Scientist: The target is a bifunctional deaminase-reductase C-terminal domain-containing protein from Actinomycetes.

Target sequence: MRIRTYTFVTLDGFVSTPDGRPVQLLLPGFPGRTAYGLPEFLSTCEGVVMGRTTFLPALDAPDWPWTQPVFVLTSSALPDKAPADVQTASTAAELVQAMEAAGVTGDVHLIGGPSTIQAFHDIGTVDEVGLVLVPMIQGRGVRLTPSDIEPMSLTLQSTRTFPDGVIETFYRPQANGE

Starting minibinder: MTEREKKIARIQELLKQLQEAAKNNEEHRLYVDAVKFMVNINIPIIVKLGDDGLLDEAIAELERLLKMIEELNAQ

Backbone model:
Amino acid sequence: MRIRTYTFVTLDGFVSTPDGRPVQLLLPGFPGRTAYGLPEFLSTCEGVVMGRTTFLPALDAPDWPWTQPVFVLTSSALPDKAPADVQTASTAAELVQAMEAAGVTGDVHLIGGPSTIQAFHDIGTVDEVGLVLVPMIQGRGVRLTPSDIEPMSLTLQSTRTFPDGVIETFYRPQANGE
Amino acid sequence: MTEREKKIARIQELLKQLQEAAKNNEEHRLYVDAVKFMVNINIPIIVKLGDDGLLDEAIAELERLLKMIEELNAQ
Repeated sequence: MRIRTYTFVTLDGFVSTPDGRPVQLLLPGFPGRTAYGLPEFLSTCEGVVMGRTTFLPALDAPDWPWTQPVFVLTSSALPDKAPADVQTASTAAELVQAMEAAGVTGDVHLIGGPSTIQAFHDIGTVDEVGLVLVPMIQGRGVRLTPSDIEPMSLTLQSTRTFPDGVIETFYRPQANGE
Repeated sequence: MTEREKKIARIQELLKQLQEAAKNNEEHRLYVDAVKFMVNINIPIIVKLGDDGLLDEAIAELERLLKMIEELNAQ
């Protein structure tokens, strides 16, 4: 099982505006004109993981967006309208155990938000860091790492550029000094 | 109904039309699925947080996306 992210971020490290608008929504014509590498990335993932604050708005969508198993990091009960097969745990470690117990062996999309992604980083379970650099300097908002994090060295796996100035990168965390 | 409520109702109608248009495009499945994902994740956030101007932008974007998917279906 590999846990992977695909996160839009400004050049100065912000993932959203101060009022919570994701920075990819600041790109002209997104997602209708350019989906970048998102179609390919989504097609490789056999499960999805997200935090409560990412999950709750998705319940208001007119169609349930996932055919894969869904896992939510939360210590609170989900609303009754949540699909019955959505699984929860209060820690990232327990949620990893739930995914393994459910038979997830392939790639998992760790959608967000930034605190949830950081919770998985903190226990060393993020296997691939996908960063999509939006050509903006925002100066304020929600940081990619919203609280203190132990420094993490990354190895570049792949990168590509798009005509609008977006740069898509994939990194993997380096193994301990070895 | 308030003007805000009318805009939210229009957004909900456009989301239904997008869902219907998207389910008929197997040839462009990966792209259509990515569009559906981004819409279903981001539009509810805009509806929750947005003022009238941001709601108008969401309507325009959804109308553009619907037209684009309908054009892909016609290929």

Colleague: The structures and outcomes we discuss are computed by a structural model, and none has been measured.

Scientist: What happens with E26K and L65V in the binder?

Colleague: Predicted affinity increases, and this becomes the working design. The smaller valine rests against target P31, where leucine met G32. Binder R64 also leaves target R33, which may relieve repulsion between positive charges. Position 26 has no lasting target contact either way, but neither mutation can be credited separately.

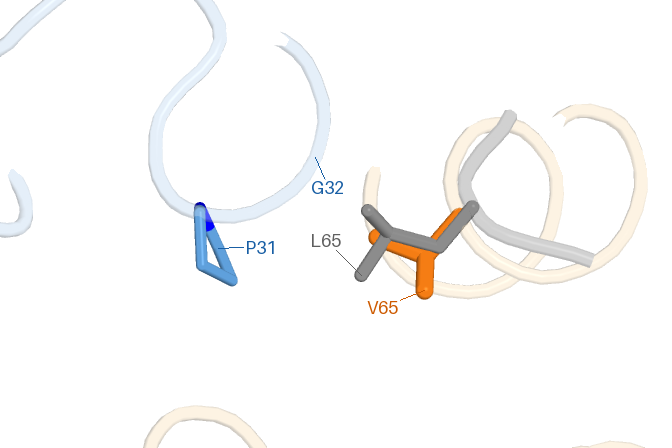
L65V beside target P31 and G32, with the old side chain gray, the new one orange and target residues blue. In every panel, a dashed line is a polar contact in that particular model; the text counts only contacts that most of the models share.

Scientist: How about adding V35N and P44F?

Colleague: That design is predicted to bind more weakly, so both are dropped. Binder V35 grazed target P31, and binder P44 lay against target P57. The model cannot place the new complex reliably. Asparagine may be too polar for its spot, or phenylalanine too bulky.

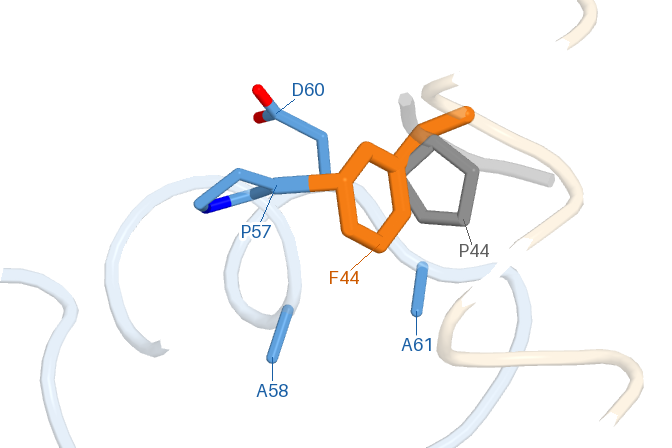
P44F near target P57, A58, D60 and A61.

Scientist: And Y31M on its own?

Colleague: Predicted affinity decreases sharply, and the tyrosine stays. It hydrogen-bonds to the backbone of target G32 and leans on target A35. Methionine has neither the hydroxyl nor the rigid ring, which plausibly explains the loss, though the new pose is too uncertain to inspect.

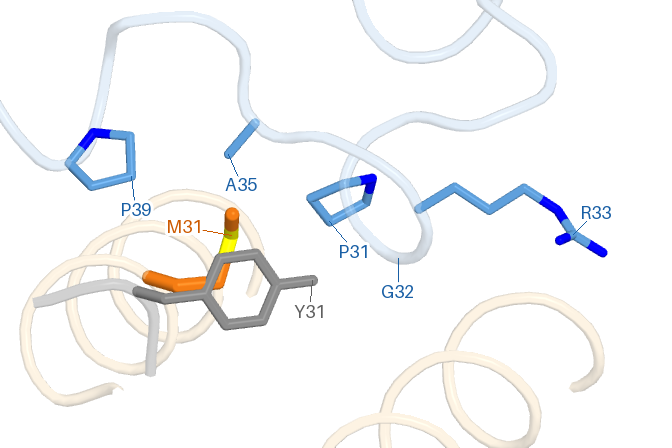
Y31M with target P31, G32, R33, A35 and P39.

Scientist: What do L15S and D33L do?

Colleague: Together they give much weaker predicted binding, and neither is kept. Binder L15, in the first helix, covered target P62, while binder D33 had no persistent partner. Serine removes nonpolar surface and might also loosen the helical bundle. Without a dependable pose or separate variants, the cause remains open.

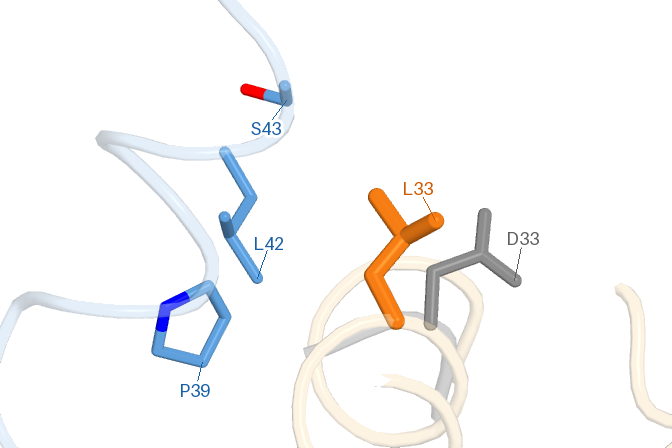
D33L near target P39, L42 and S43.

Scientist: Next is I41L, in the second helix.

Colleague: Predicted affinity is essentially unchanged, so the working design keeps isoleucine. That side chain sits against target W66, whereas leucine reaches target I111, and binder N40 loses touch with target P65. Trading one hydrophobic contact for another seems to come out about even.

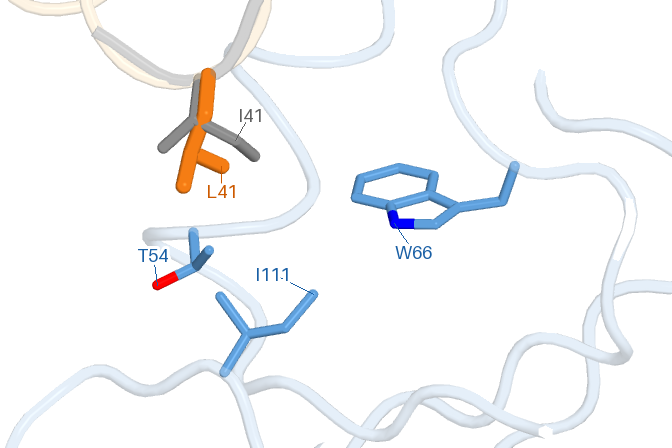
I41L among target T54, W66 and I111.

Scientist: What about L30E?

Colleague: It is predicted to bind more weakly and is set aside. Both side chains touch target S43, but glutamate brings a charge without finding a salt bridge. Binder Y31 gains a hydrogen bond to the target's P31 backbone, while binder N42 loses one to target Q24 and binder I45 leaves target P22. Those losses may outweigh the gain.

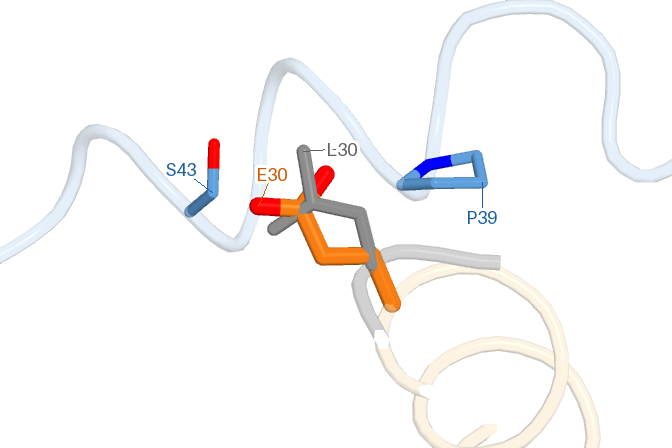
L30E beside target P39 and S43.

Scientist: Suppose we make M38Y and N40Y.

Colleague: Predicted affinity decreases, so neither carries forward. Binder Y38 retains methionine's contacts with target Q24, F30 and P31 but exchanges target L38 for L25. Binder Y40 still meets target A61 and P65, adding P62 and a hydrogen bond to D63. However, binder N42 comes off target L25, and binder I45 off target P22. The large rings may gain local contacts by displacing the rest of the helix.

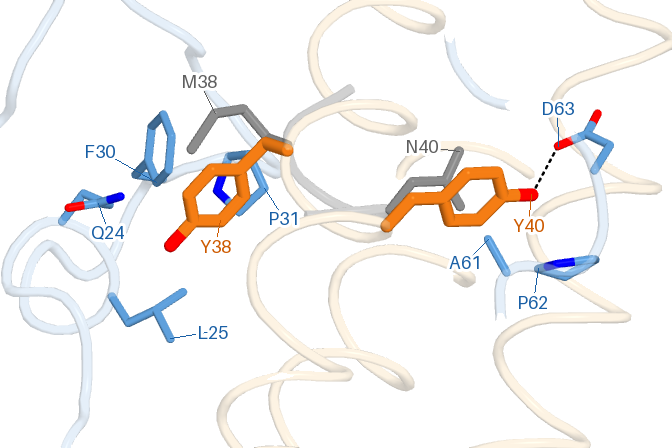
M38Y and N40Y with target Q24, L25, F30, P31, A61, P62 and D63.

Scientist: What does L72A do, near the end of the third helix?

Colleague: The binder is predicted to bind much more tightly, making this the working design. Neither side chain has a stable target contact, so the effect looks indirect. Binder Q12 replaces L15 against target P62 and hydrogen-bonds to its backbone, binder Q19 leaves target D63, and binder Y31 shifts its packing from target A35 to G32. A smaller residue may let the helices settle differently, though the contacts do not fully explain the gain.

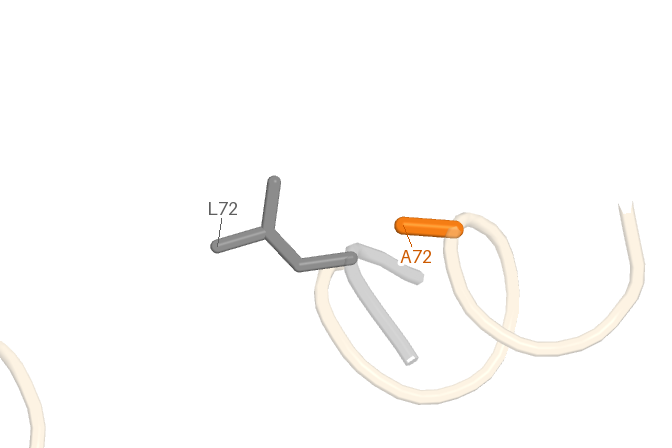
L72A, with the old binder overlaid on the new pose and no target residue near enough to draw.

Scientist: And N42I on that background?

Colleague: There is no real change in predicted affinity, and asparagine stays. Both residues lie against target L25 and F30. Isoleucine should suit these oily neighbours, but binder I46 loses target F30 and binder L54 loses target L25, perhaps cancelling any benefit.

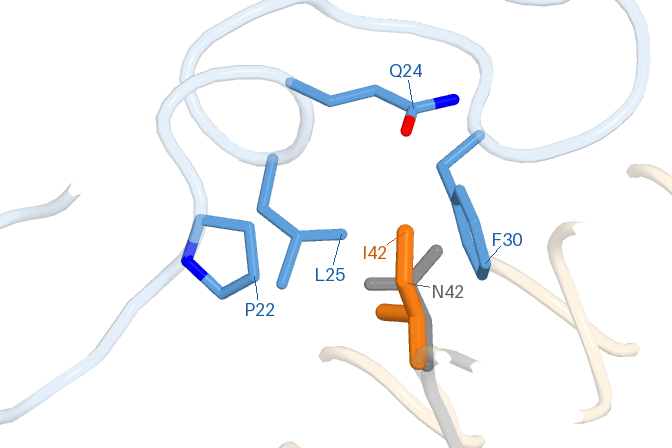
N42I near target P22, Q24, L25 and F30.

Scientist: How do D33Y and L62W fare?

Colleague: Predicted affinity falls steeply, and both are discarded. Binder D33 only brushed target L42, whereas tyrosine presses against it and hydrogen-bonds to target Q68. But binder L62 rested on target P31, and tryptophan merely skims G32. Binder Y31, V35 and M38 also lose packing against target G32, P31 and T34, respectively. Tryptophan may be too large here, although both designs replacing D33 fare badly, so that aspartate could matter too.

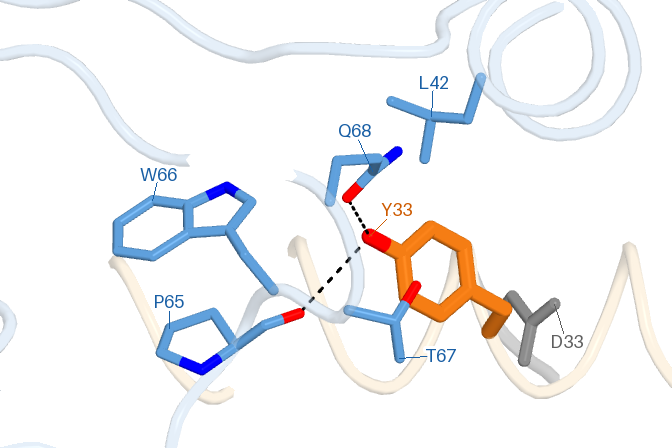
D33Y with target L42, P65, W66, T67 and Q68.

Scientist: What about F37E with R64K?

Colleague: Predicted binding stays about level, so the working design stands. Glutamate keeps phenylalanine's contacts with target L42 and W66 but loses H109 and I111. Binder K64 no longer sits near the like-charged target R33, and binder E57 gains a hydrogen bond to the target's G29 backbone. Less repulsion may offset poorer packing, but the pairing hides each mutation's effect.

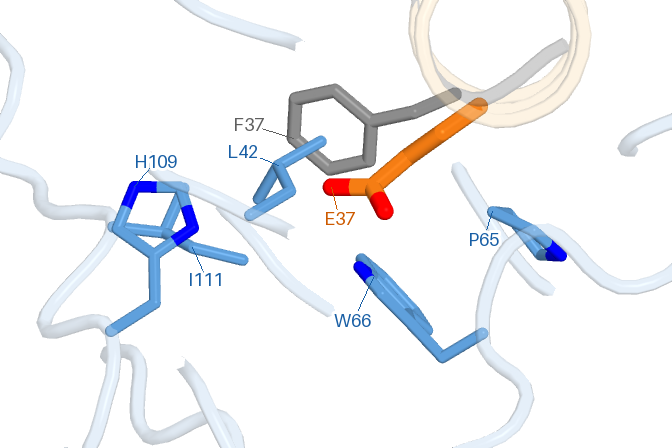
F37E among target L42, P65, W66, H109 and I111.

Scientist: Take M38Q together with E61F.

Colleague: This design is predicted to bind more weakly and is not kept. Binder M38 touched target P31, T34, A35 and L38, while glutamine here reaches only L38. Binder E61 lay along target G29 to G32, with a salt bridge and a backbone hydrogen bond to R33. Phenylalanine can form neither and touches only F30. Binder Y31 also loses its bond to target G32, so the grip on this whole stretch seems to loosen.

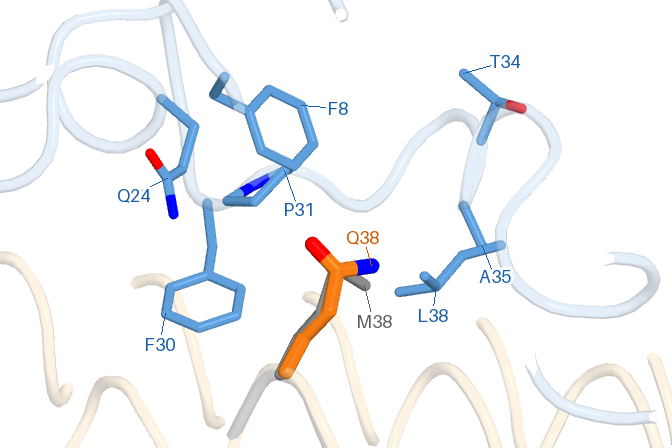
M38Q with target F8, Q24, F30, P31, T34, A35 and L38.

Scientist: And M38Q paired with R4T?

Colleague: Predicted affinity increases, and both enter the working design. With binder E61 in place, glutamine hydrogen-bonds to target Q24, T34 and the P31 backbone, while retaining methionine's packing against target P31 and L38. Its amide appears to satisfy polar groups that methionine could not. Position 4 makes no regular target contact before or after, so glutamine is the likelier contributor, though it is never tested alone.

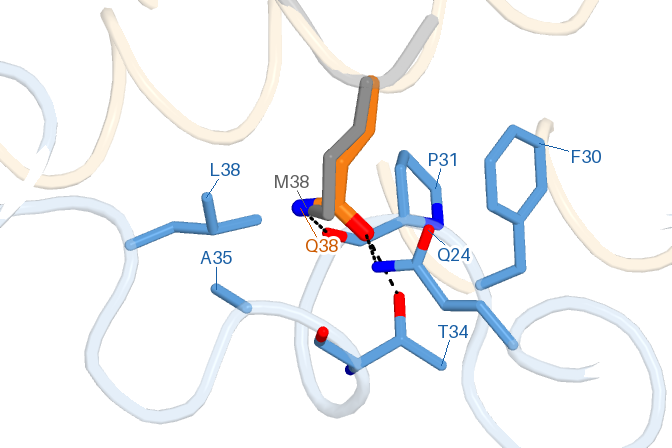
M38Q with target Q24, F30, P31, T34, A35 and L38.

Scientist: What comes of Y31I and I45H?

Colleague: Weaker binding is predicted, and both are left behind. Isoleucine gives up tyrosine's hydrogen bond to target G32 and its packing on G32 and A35, only grazing target P39. Histidine loses binder I45's contact with target P22 and scarcely reaches G20 and P57. Either could hurt, and the loss at position 31 fits the Y31M result.

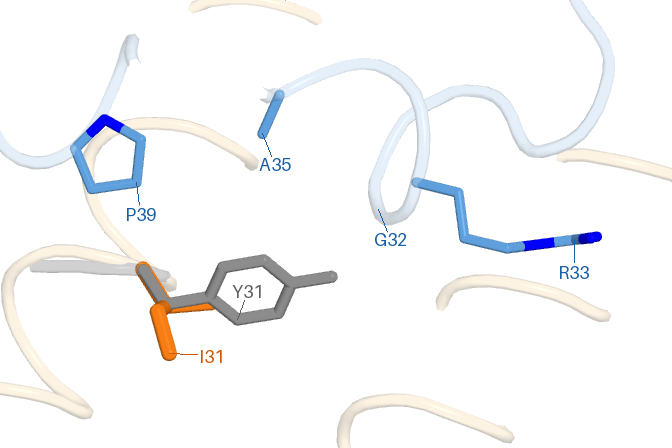
Y31I near target G32, R33, A35 and P39.

Scientist: How about P44A with E61F?

Colleague: The design is predicted to bind far more weakly, so neither is adopted. Binder P44 nestled against target P57, D60 and A61, whereas alanine just brushes P57. Phenylalanine touches target P31 and G32 but forfeits glutamate's salt bridge and hydrogen bond to R33. Binder Q38 also loses its bond to target Q24. Both designs containing E61F decline, which suggests the glutamate matters, though removing proline could also alter the helix's shape.

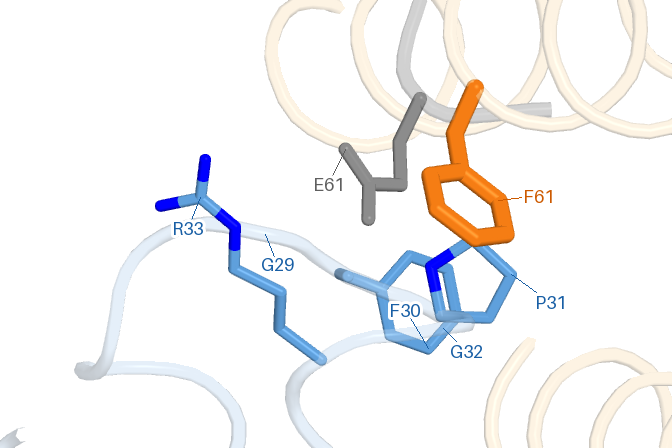
E61F along target G29, F30, P31, G32 and R33.

Scientist: Which design is best overall?

Colleague: The one carrying R4T, E26K, M38Q, L65V and L72A. It is predicted to bind much more tightly than the starting binder, with a confidently modelled interface.

Its sequence is: MTETEKKIARIQELLKQLQEAAKNNKEHRLYVDAVKFQVNINIPIIVKLGDDGLLDEAIAELERVLKMIEEANAQ

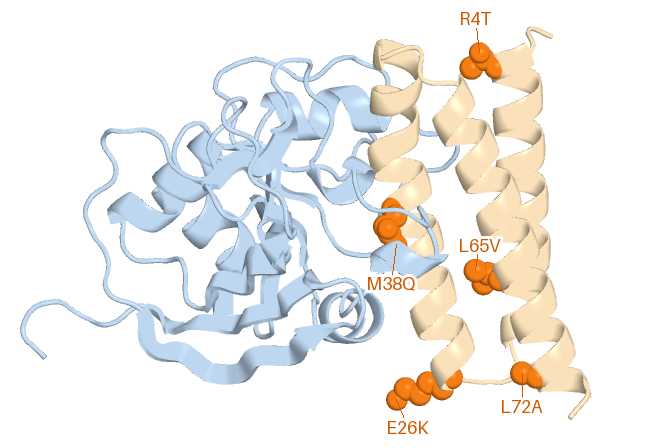
The final complex, with the target pale blue, the binder pale orange and side chains that differ from the start as orange spheres.

Scientist: So what does this target want from a binder?

Colleague: The predictions favor a close fit around target G29 to A35, supplied by the binder's second and third helices. That means tyrosine at binder position 31 to bond with the target backbone, glutamate at 61 to pair with target R33 and, alongside that glutamate, glutamine at 38. Binder V35 and L62 provide modest nonpolar cover for target P31.

Elsewhere, they favor leucine at binder position 30, proline at 44 against target P57, and isoleucine at 45 against target P22. Position 41 accepts either isoleucine or leucine, and 42 either asparagine or isoleucine. Position 37 tolerates glutamate, at least with R64K. Away from the interface, alanine at 72 is strongly favored over leucine.

They argue against a negative charge at binder position 30 and against replacing Y31. Removing E61 or D33, or putting bulky aromatics at 38, 40, 44 or 62, also looks unfavorable, although that evidence comes only from paired mutations.